User: The target is a 2Fe-2S ferredoxin-type domain-containing protein from Pseudomonadota.

Target sequence: MPRIKFVEHDGTVHEVDVDSGSSLMKAAIDNLVPGIDADCGGECSCATCHVVLTDDWFKRLGSPVDREEEMLDMNPERRDTSRLSCQIRISEELEGIEVLLPEFQF

Starting nanobody, numbered sequentially: EVQLVESGGGQVETGGSLRLSCQASGSIDSIKFVAWFRQRPGKEREFVATIYIATGSTTYGSSVKGRFTISRDNAKSTVYLQMNSLKPEDTAVYYCYAAQPGSNSWGQGTQVTVSS

This is the structural model for those sequences.
Amino acid sequence: MPRIKFVEHDGTVHEVDVDSGSSLMKAAIDNLVPGIDADCGGECSCATCHVVLTDDWFKRLGSPVDREEEMLDMNPERRDTSRLSCQIRISEELEGIEVLLPEFQF
Amino acid sequence: EVQLVESGGGQVETGGSLRLSCQASGSIDSIKFVAWFRQRPGKEREFVATIYIATGSTTYGSSVKGRFTISRDNAKSTVYLQMNSLKPEDTAVYYCYAAQPGSNSWGQGTQVTVSS
């Protein structure tokens, strides 16, 4: 079970162990991590699951494409390493990933 | 691309009020949300308020909640920011932002100066 580290904008850390196969969004919601809305249920029809990755993890996971890119482009607080957490599948490869939660979702 | 024009900025004393306007070119029906951001001297741009066009739902930054109110006038394709109980730390350039699929736009900004 990879360990995921969610960090709120104020620095509060939530470390959770999750089974592979779920999305990062679902892992955060199921473990009551604040800062991610589930309005679209992970279908990439909204951008309220915005997260910011470290440079290293962003490079390993790759850039957003297609619909994810379109949704992120509408976000005025998009960072270079922004992703939608509903589009990131949890695998053993994600052990120790640090996931930064913005203060506001858009 | 939607074009946005801010207005209503100016100079006001502490405790005063101003109303900013953000007028969009054409209809705002395709706009998902309009937001106000501000950039204080020497600081990064920060979120102020958002209104979602379809639902009317609003969100506010913690430093302005209770003092600022975002609203819209559909007939005028305009979004407003009513700023009450202004403080010197509210001095900034205020920008409106409109998001829509395939396009997003920033206004040029309007200066708000709150004197002690």
């Amino acid at each position: 079970m990879p360990r995921i580290k969610f960090v709120e904008h104020d620095g509060t850390v939530h470390e959770v162990d999750v089974d592979s196969g779920s999305s990062l969004m679902k892992a955060a919601i199921d473990n009551l991590v604040p800062g991610i809305d589930a309005d679209c249920g992970g279908e990439c029809s909204c951008a309220t699951c915005h997260v910011v990755l470290t440079d290293d993890w962003f490079k390993r996971l790759g850039s957003p494409v297609d619909r994810e890119e379109e949704m992120l482009d509408m976000n005025p607080e998009r960072r270079d390493t922004s992703r939608l957490s509903c589009q990131i599948r949890i695998s053993e490869e994600l052990e120790g990933i640090e996931v930064l939660l913005p203060e506001f979702q858009f | 691309e939607v074009q946005l024009v801010e207005s209503g900025g100016g100079q006001v004393e502490t405790g005063g009020s101003l109303r900013l306007s953000c007028q969009a070119s054409g209809s705002i029906d395709s706009i998902k949300f309009v937001a106000w951001f501000r950039q204080r001297p020497g600081k990064e741009r920060e979120f102020v308020a958002t209104i979602y066009i379809a639902t009317g739902s609003t969100t506010y930054g913690s430093s302005v909640k209770g003092r600022f109110t975002i609203s819209r006038d559909n007939a005028k394709s305009t979004v407003y920011l009513q700023m009450n109980s202004l403080k010197p730390e509210d001095t900034a350039v205020y920008y409106c932002y409109a998001a829509q699929p395939g396009s997003n736009s920033w206004g040029q900004g309007t200066q708000v100066t709150v004197s002690s």

Model: All structures and outcomes here come from computational prediction, not from binding measurements.

User: Take binder mutations Y52F/S57K in CDR2. Y52 grazes target Q105 and F106, while S57 has no steady contact. Is predicted binding improved or set back?

Model: Improved, so both carry forward. F52 packs against target F106, and K57 forms salt bridges with target D37 and D39. Nonpolar packing and complementary charge could both help, though their shares can't be separated.

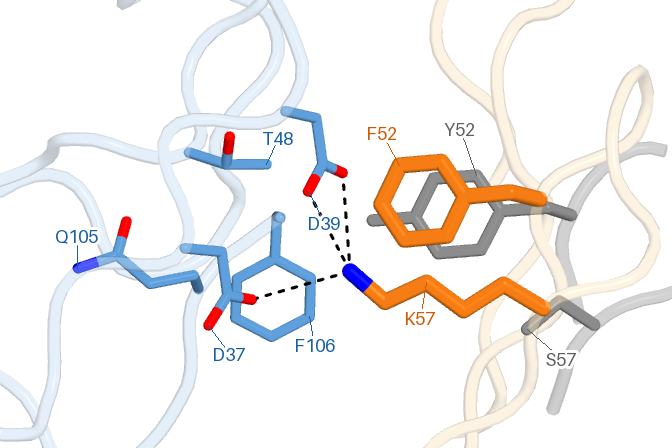
Y52F/S57K near target D37, D39 and F106, with old side chains gray, new ones orange and target residues blue. These views use one predicted model apiece and draw its polar contacts as dashes; the discussion ignores those that don't recur across predictions.

User: In T59Q/Y97L, T59 of CDR2 rests on target F104. Y97 of CDR3 hydrogen-bonds to target M74's backbone and packs on P76. Is this a stronger or weaker predicted binder than the best design so far?

Model: About on par, so neither mutation is kept. L97 still touches target P76 but loses the hydrogen bond. Q59 keeps its packing and bonds to target Q105's backbone, while binder G102 and N104 bond to the backbones of target E70 and M74. Gains may offset losses.

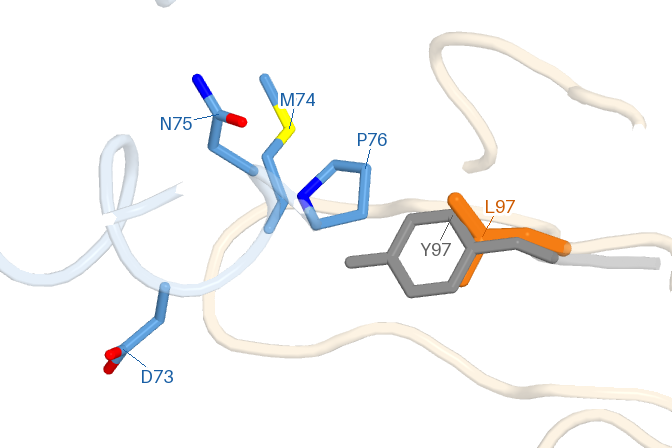
Y97L beside target M74 and P76.

User: Next is D29E/K32M/T58L/N104G. In CDR1, K32 packs on target M74, and in CDR3, N104 bonds to target D73's backbone. D29 and T58 make no steady contact. Which word fits the predicted binding, stronger or weaker?

Model: Stronger, and all four carry forward. M32 keeps the M74 contact, G104 only brushes D73, and E29 and L58 have no steady partner. Binder G102 gains a backbone hydrogen bond with target E70. An uncharged residue beside M74 or a more flexible CDR3 may help, but neither is isolated.

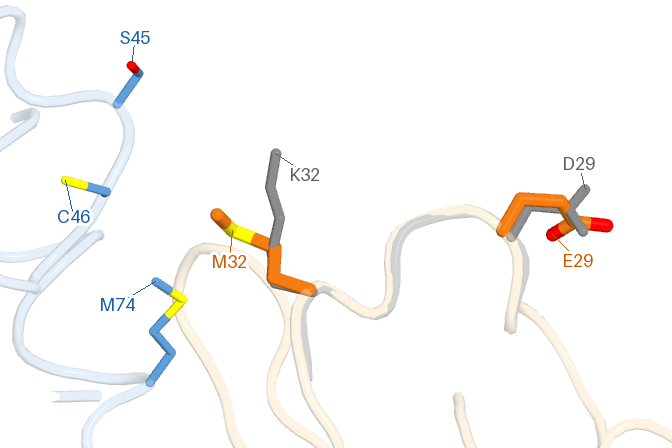
K32M and D29E, with target S45, C46 and M74.

User: Does F33L/T50V/S103T/G104Y bring stronger predicted binding? F33 in CDR1 packs on target P76 and F106. T50 grazes target F106, S103 grazes D73 and M74, and G104 grazes D73.

Model: No, predicted binding weakens sharply, and no reliable pose emerges. Losing the ring at 33 or crowding position 104 could be responsible, but the four changes can't be disentangled.

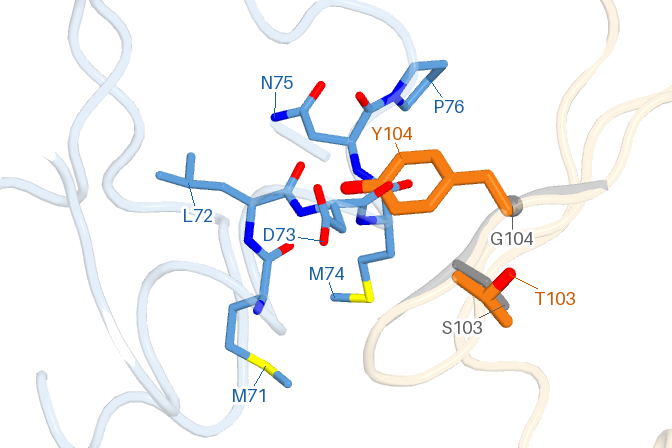
G104Y and S103T near target D73 and M74, overlaid on the earlier design's pose.

User: Binder F52 now packs on target T48 and F106. Is F52P a predicted improvement or a regression?

Model: A regression. P52 makes no steady contact, and binder K57 loses its salt bridge to target D39. Proline probably lacks the reach and may also reshape CDR2.

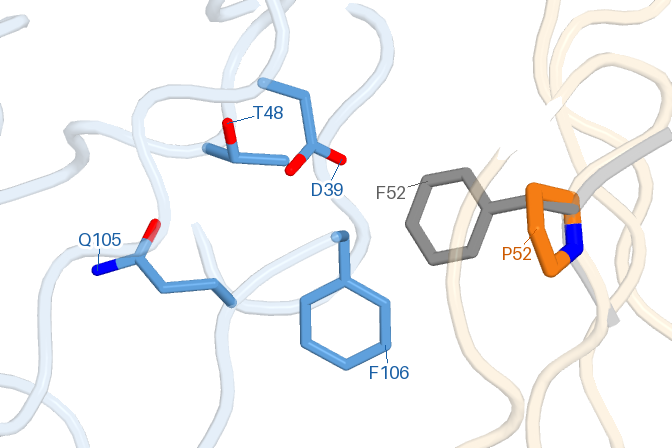
F52P with target D39, T48 and F106.

User: Y97V/P101N changes Y97, which holds target M74 and P76, and P101 in CDR3, which now lies against target E70 and M71. Is it modelled as a stronger or weaker binder?

Model: Much weaker, with no dependable pose. Valine cannot supply tyrosine's hydrogen bond, and asparagine lacks proline's rigid, nonpolar ring. Either might matter.

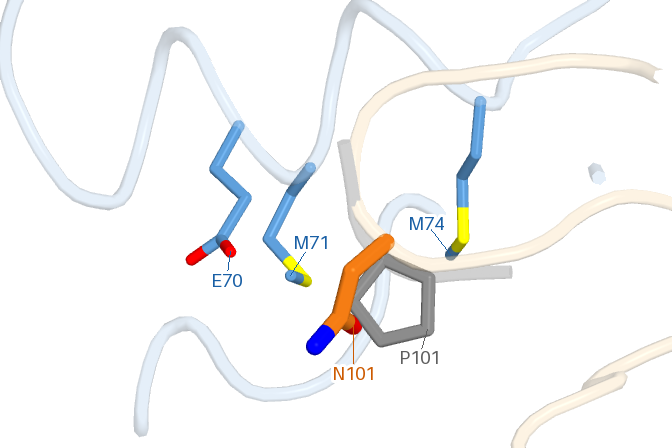
P101N near target E70, M71 and M74, overlaid on the earlier design's pose.

User: Consider F33W/T50S/F52Y/Y97F. F33 touches target P76 and F106, T50 skims F106, F52 touches T48 and F106, and Y97 holds M74 and P76. Stronger or weaker in the prediction?

Model: Far weaker, with no trustworthy placement, even though every aromatic stays aromatic. The bulk of W33 or the missing hydroxyl at 97 may contribute. Y52 is a less likely sole cause, since the starting design has it.

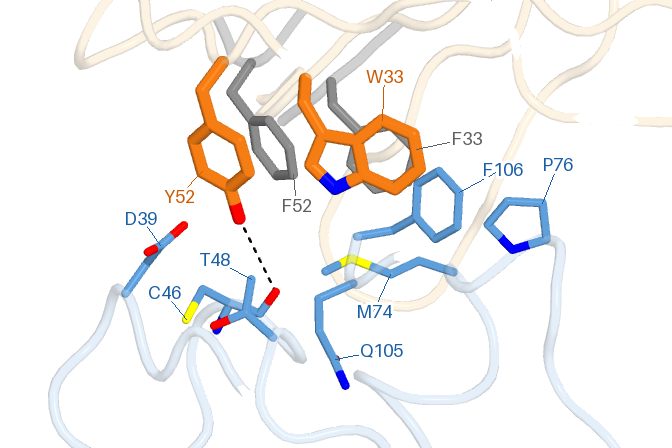
F52Y and F33W among target T48, M74, P76 and F106.

User: A99 in CDR3 packs on target M74. Does A99G strengthen predicted binding?

Model: Yes, and it joins the best design so far. G99 hardly touches M74, but binder F33 now packs against that residue, and binder M32 reaches target M71. Removing the methyl group seems to let the larger side chains settle closer.

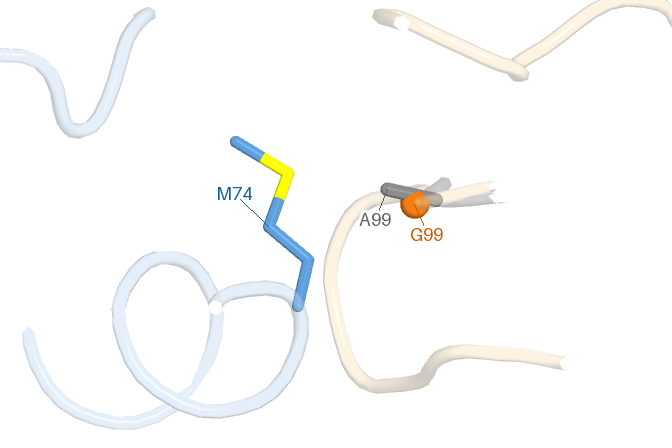
A99G beside target M74.

User: Binder F33 now touches target M74, P76 and F106. Is F33Y expected to be an improvement or a regression?

Model: A large regression. Y33 gains a hydrogen bond to M74's backbone and still packs on M74 and F106, but loses P76. Accommodating the hydroxyl probably shifts the ring in a snug site, at a cost the new bond doesn't repay.

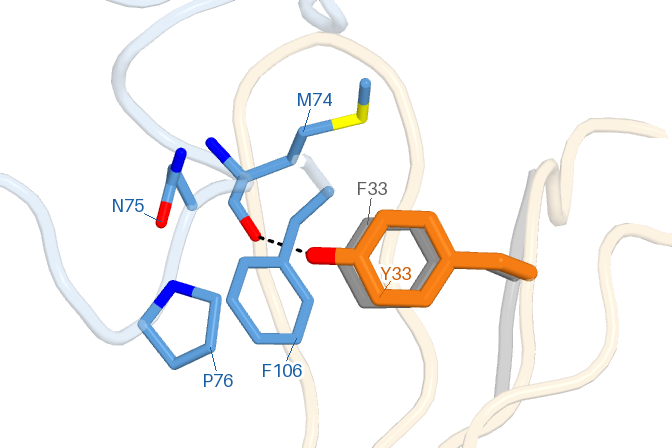
F33Y with target M74, P76 and F106.

User: In I31L/M32K/A54K/G99A, M32 packs on target C46, M71 and M74, and G99 grazes M74. I31 and A54 have no steady partners. Is this a stronger or weaker predicted binder?

Model: Weaker. K32 bonds to target S45's backbone and keeps M74, but loses C46 and M71. A99 packs on M74 again, while binder F33 no longer does. L31 and K54 make no steady contact. Undoing A99G likely contributes, and lysine may suit the sulfur-rich patch less than methionine.

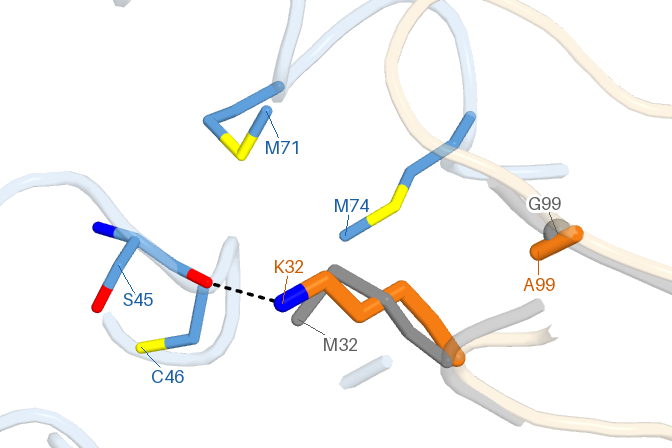
M32K and G99A near target S45, C46, M71 and M74.

User: Now F52L/Y97P/S103D/G104K. F52 meets target T48 and F106, Y97 holds M74 and P76, and S103 and G104 sit lightly against D73. Which describes the computed binding, stronger or weaker?

Model: Much weaker, and the pose is unresolved. Two contacting rings disappear, proline may distort the base of CDR3, and D103 could repel target D73. No single cause can be assigned.

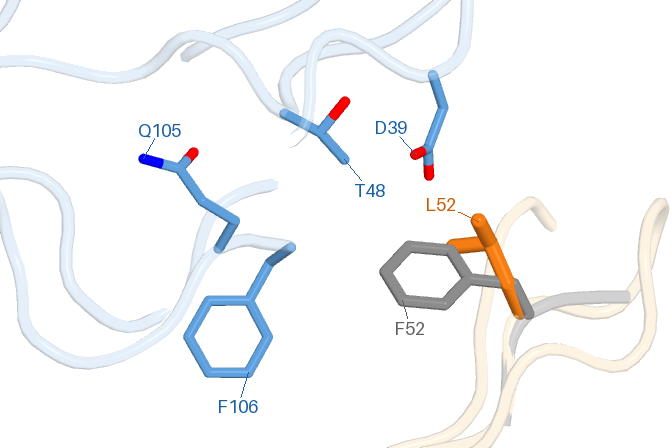
F52L near target T48 and F106, overlaid on the earlier design's pose.

User: Does F52I alone, replacing the ring against target T48 and F106, give stronger predicted binding?

Model: No, it weakens. I52 keeps F106 but loses T48. Being hydrophobic is apparently not enough, as phenylalanine spans both residues where isoleucine and proline do not.

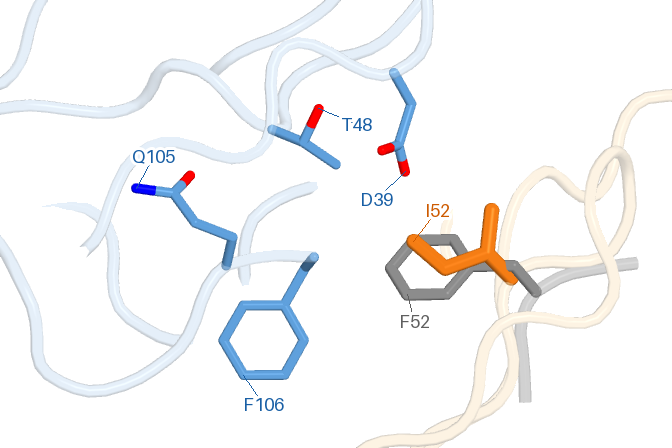
F52I with target T48 and F106.

User: In K57Y/Y97L/Q100I/G104N, K57 pairs with target D37 and D39, Y97 holds M74 and P76, Q100 grazes M74, and G104 grazes D73. A predicted improvement or a regression?

Model: A severe regression, without a credible pose. Tyrosine cannot form the salt bridges, which is a plausible cause. L97 is tolerated earlier alongside Q59, so its part here is uncertain.

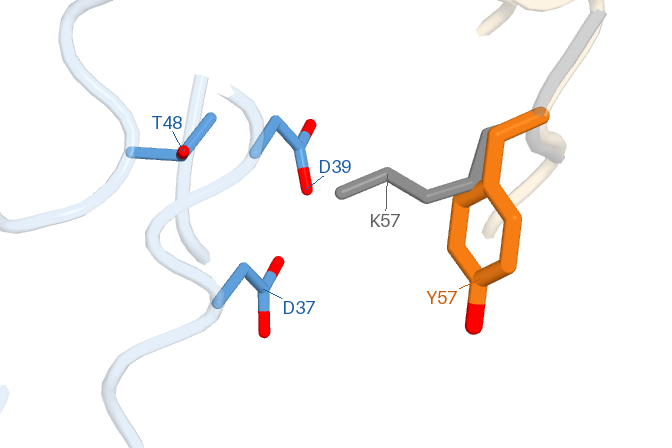
K57Y near target D37 and D39, overlaid on the earlier design's pose.

User: F33M/G99D changes F33, against target M74, P76 and F106, and G99, which just brushes M74. Is it expected to be a stronger or weaker binder?

Model: Far weaker, with no reliable placement. Methionine lacks the flat ring, and aspartate adds charge and bulk where even alanine is less favored than glycine. Both are plausible causes.

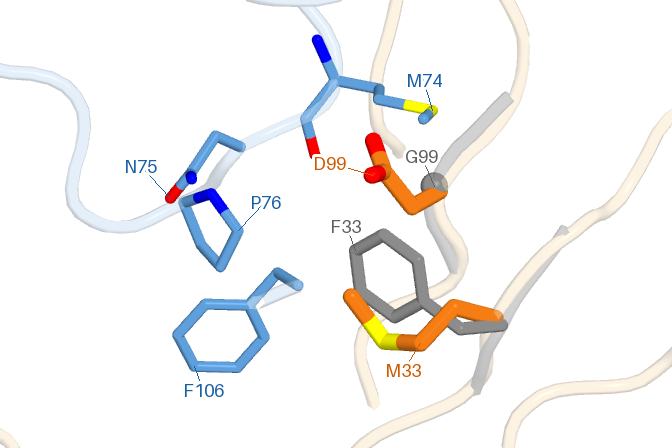
F33M and G99D near target M74, P76 and F106, overlaid on the earlier design's pose.

User: Q100 in CDR3 only skims target M74. For Q100F, is predicted binding stronger or weaker?

Model: About equal, so Q100 stays. F100 also only skims M74, suggesting the ring finds little to pack against. Binder M32 loses target C46 and binder P101 loses target M71, without evident cost.

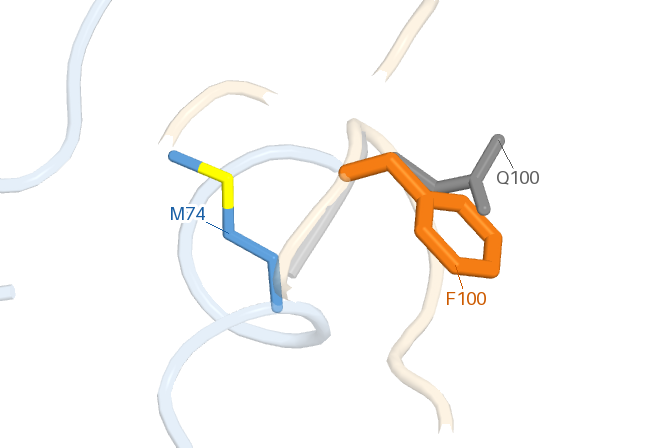
Q100F beside target M74.

User: Does M32I/G102Y produce stronger modelled binding? M32 packs on target C46, M71 and M74, and G102 shares a backbone hydrogen bond with target E70.

Model: No, modelled binding falls steeply. I32 retains only M74. Y102 packs on E70 but loses the hydrogen bond, and binder P101 loses both E70 and M71. A shorter, branched residue at 32 and added bulk at 102 may together loosen the hold on this helix.

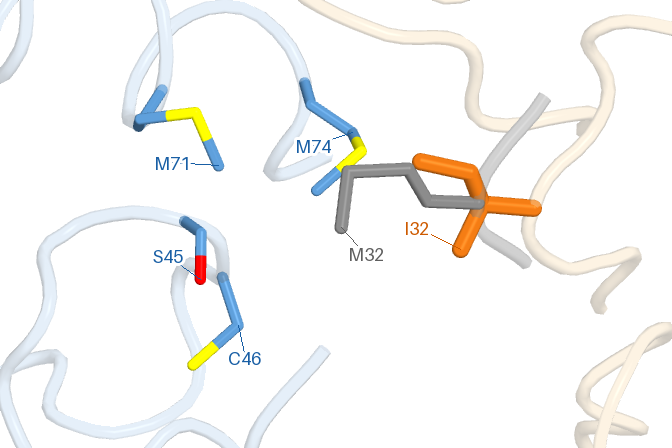
M32I with target C46, M71 and M74.

User: Y97D alone replaces the tyrosine that bonds to target M74's backbone and packs on P76. Is that a predicted improvement or a regression?

Model: A large regression, with no dependable pose. Aspartate is short and charged, so it probably supplies neither contact. Leucine's earlier tolerance suggests that nonpolar packing on P76 matters, and not only the hydrogen bond.

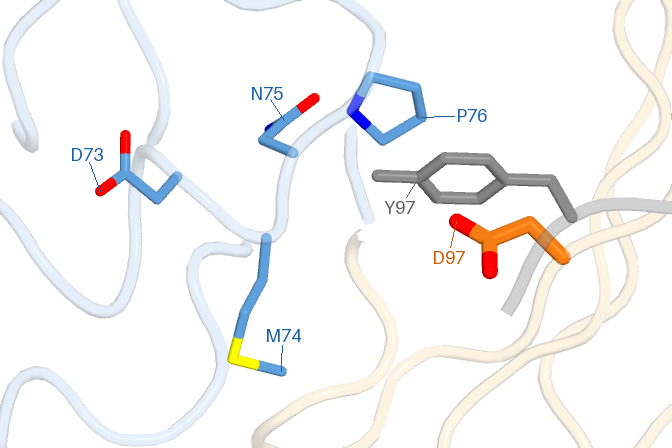
Y97D near target M74 and P76.

User: Which design is best overall?

Model: The one carrying D29E/K32M/Y52F/S57K/T58L/A99G/N104G. It is predicted to bind far better than the start, with a confidently modelled interface.

Final sequence: EVQLVESGGGQVETGGSLRLSCQASGSIESIMFVAWFRQRPGKEREFVATIFIATGKLTYGSSVKGRFTISRDNAKSTVYLQMNSLKPEDTAVYYCYAGQPGSGSWGQGTQVTVSS

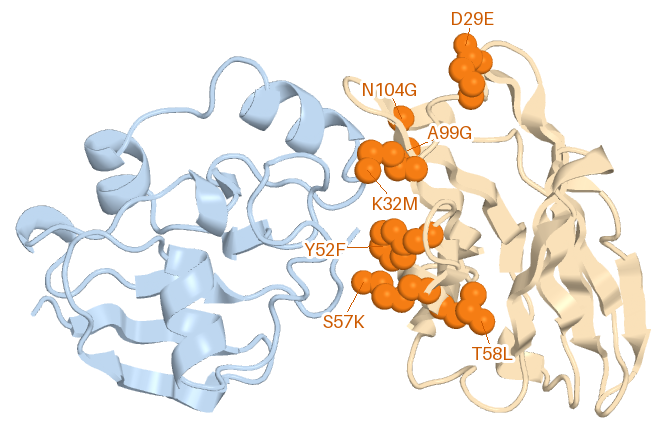
The final complex, with the target pale blue, the binder pale orange and side chains that differ from the start as orange spheres.

User: What does this target want from a binder?

Model: The predictions favor close, largely nonpolar packing around target M74, P76, F104 and F106. Binder F33 fits among M74, P76 and F106, F52 spans T48 and F106, and Y97 covers P76 while bonding to M74's backbone. Binder T59 and framework residues F37, F47 and W106 complete this surface, though those three framework positions are untested.

At the target helix containing E70, M71 and M74, the predictions favor a flexible, uncharged M32, room left by G99, and a close approach by P101 and G102. They also favor positive charge at binder 57, facing target D37 and D39. Apart from G99, support for these choices comes from combined mutations.

The clearest things to avoid are a hydroxyl on the ring at 33, proline or isoleucine at 52, and aspartate at 97. An extra hydrogen bond or a larger hydrophobic side chain does not by itself improve predicted binding when it costs existing packing.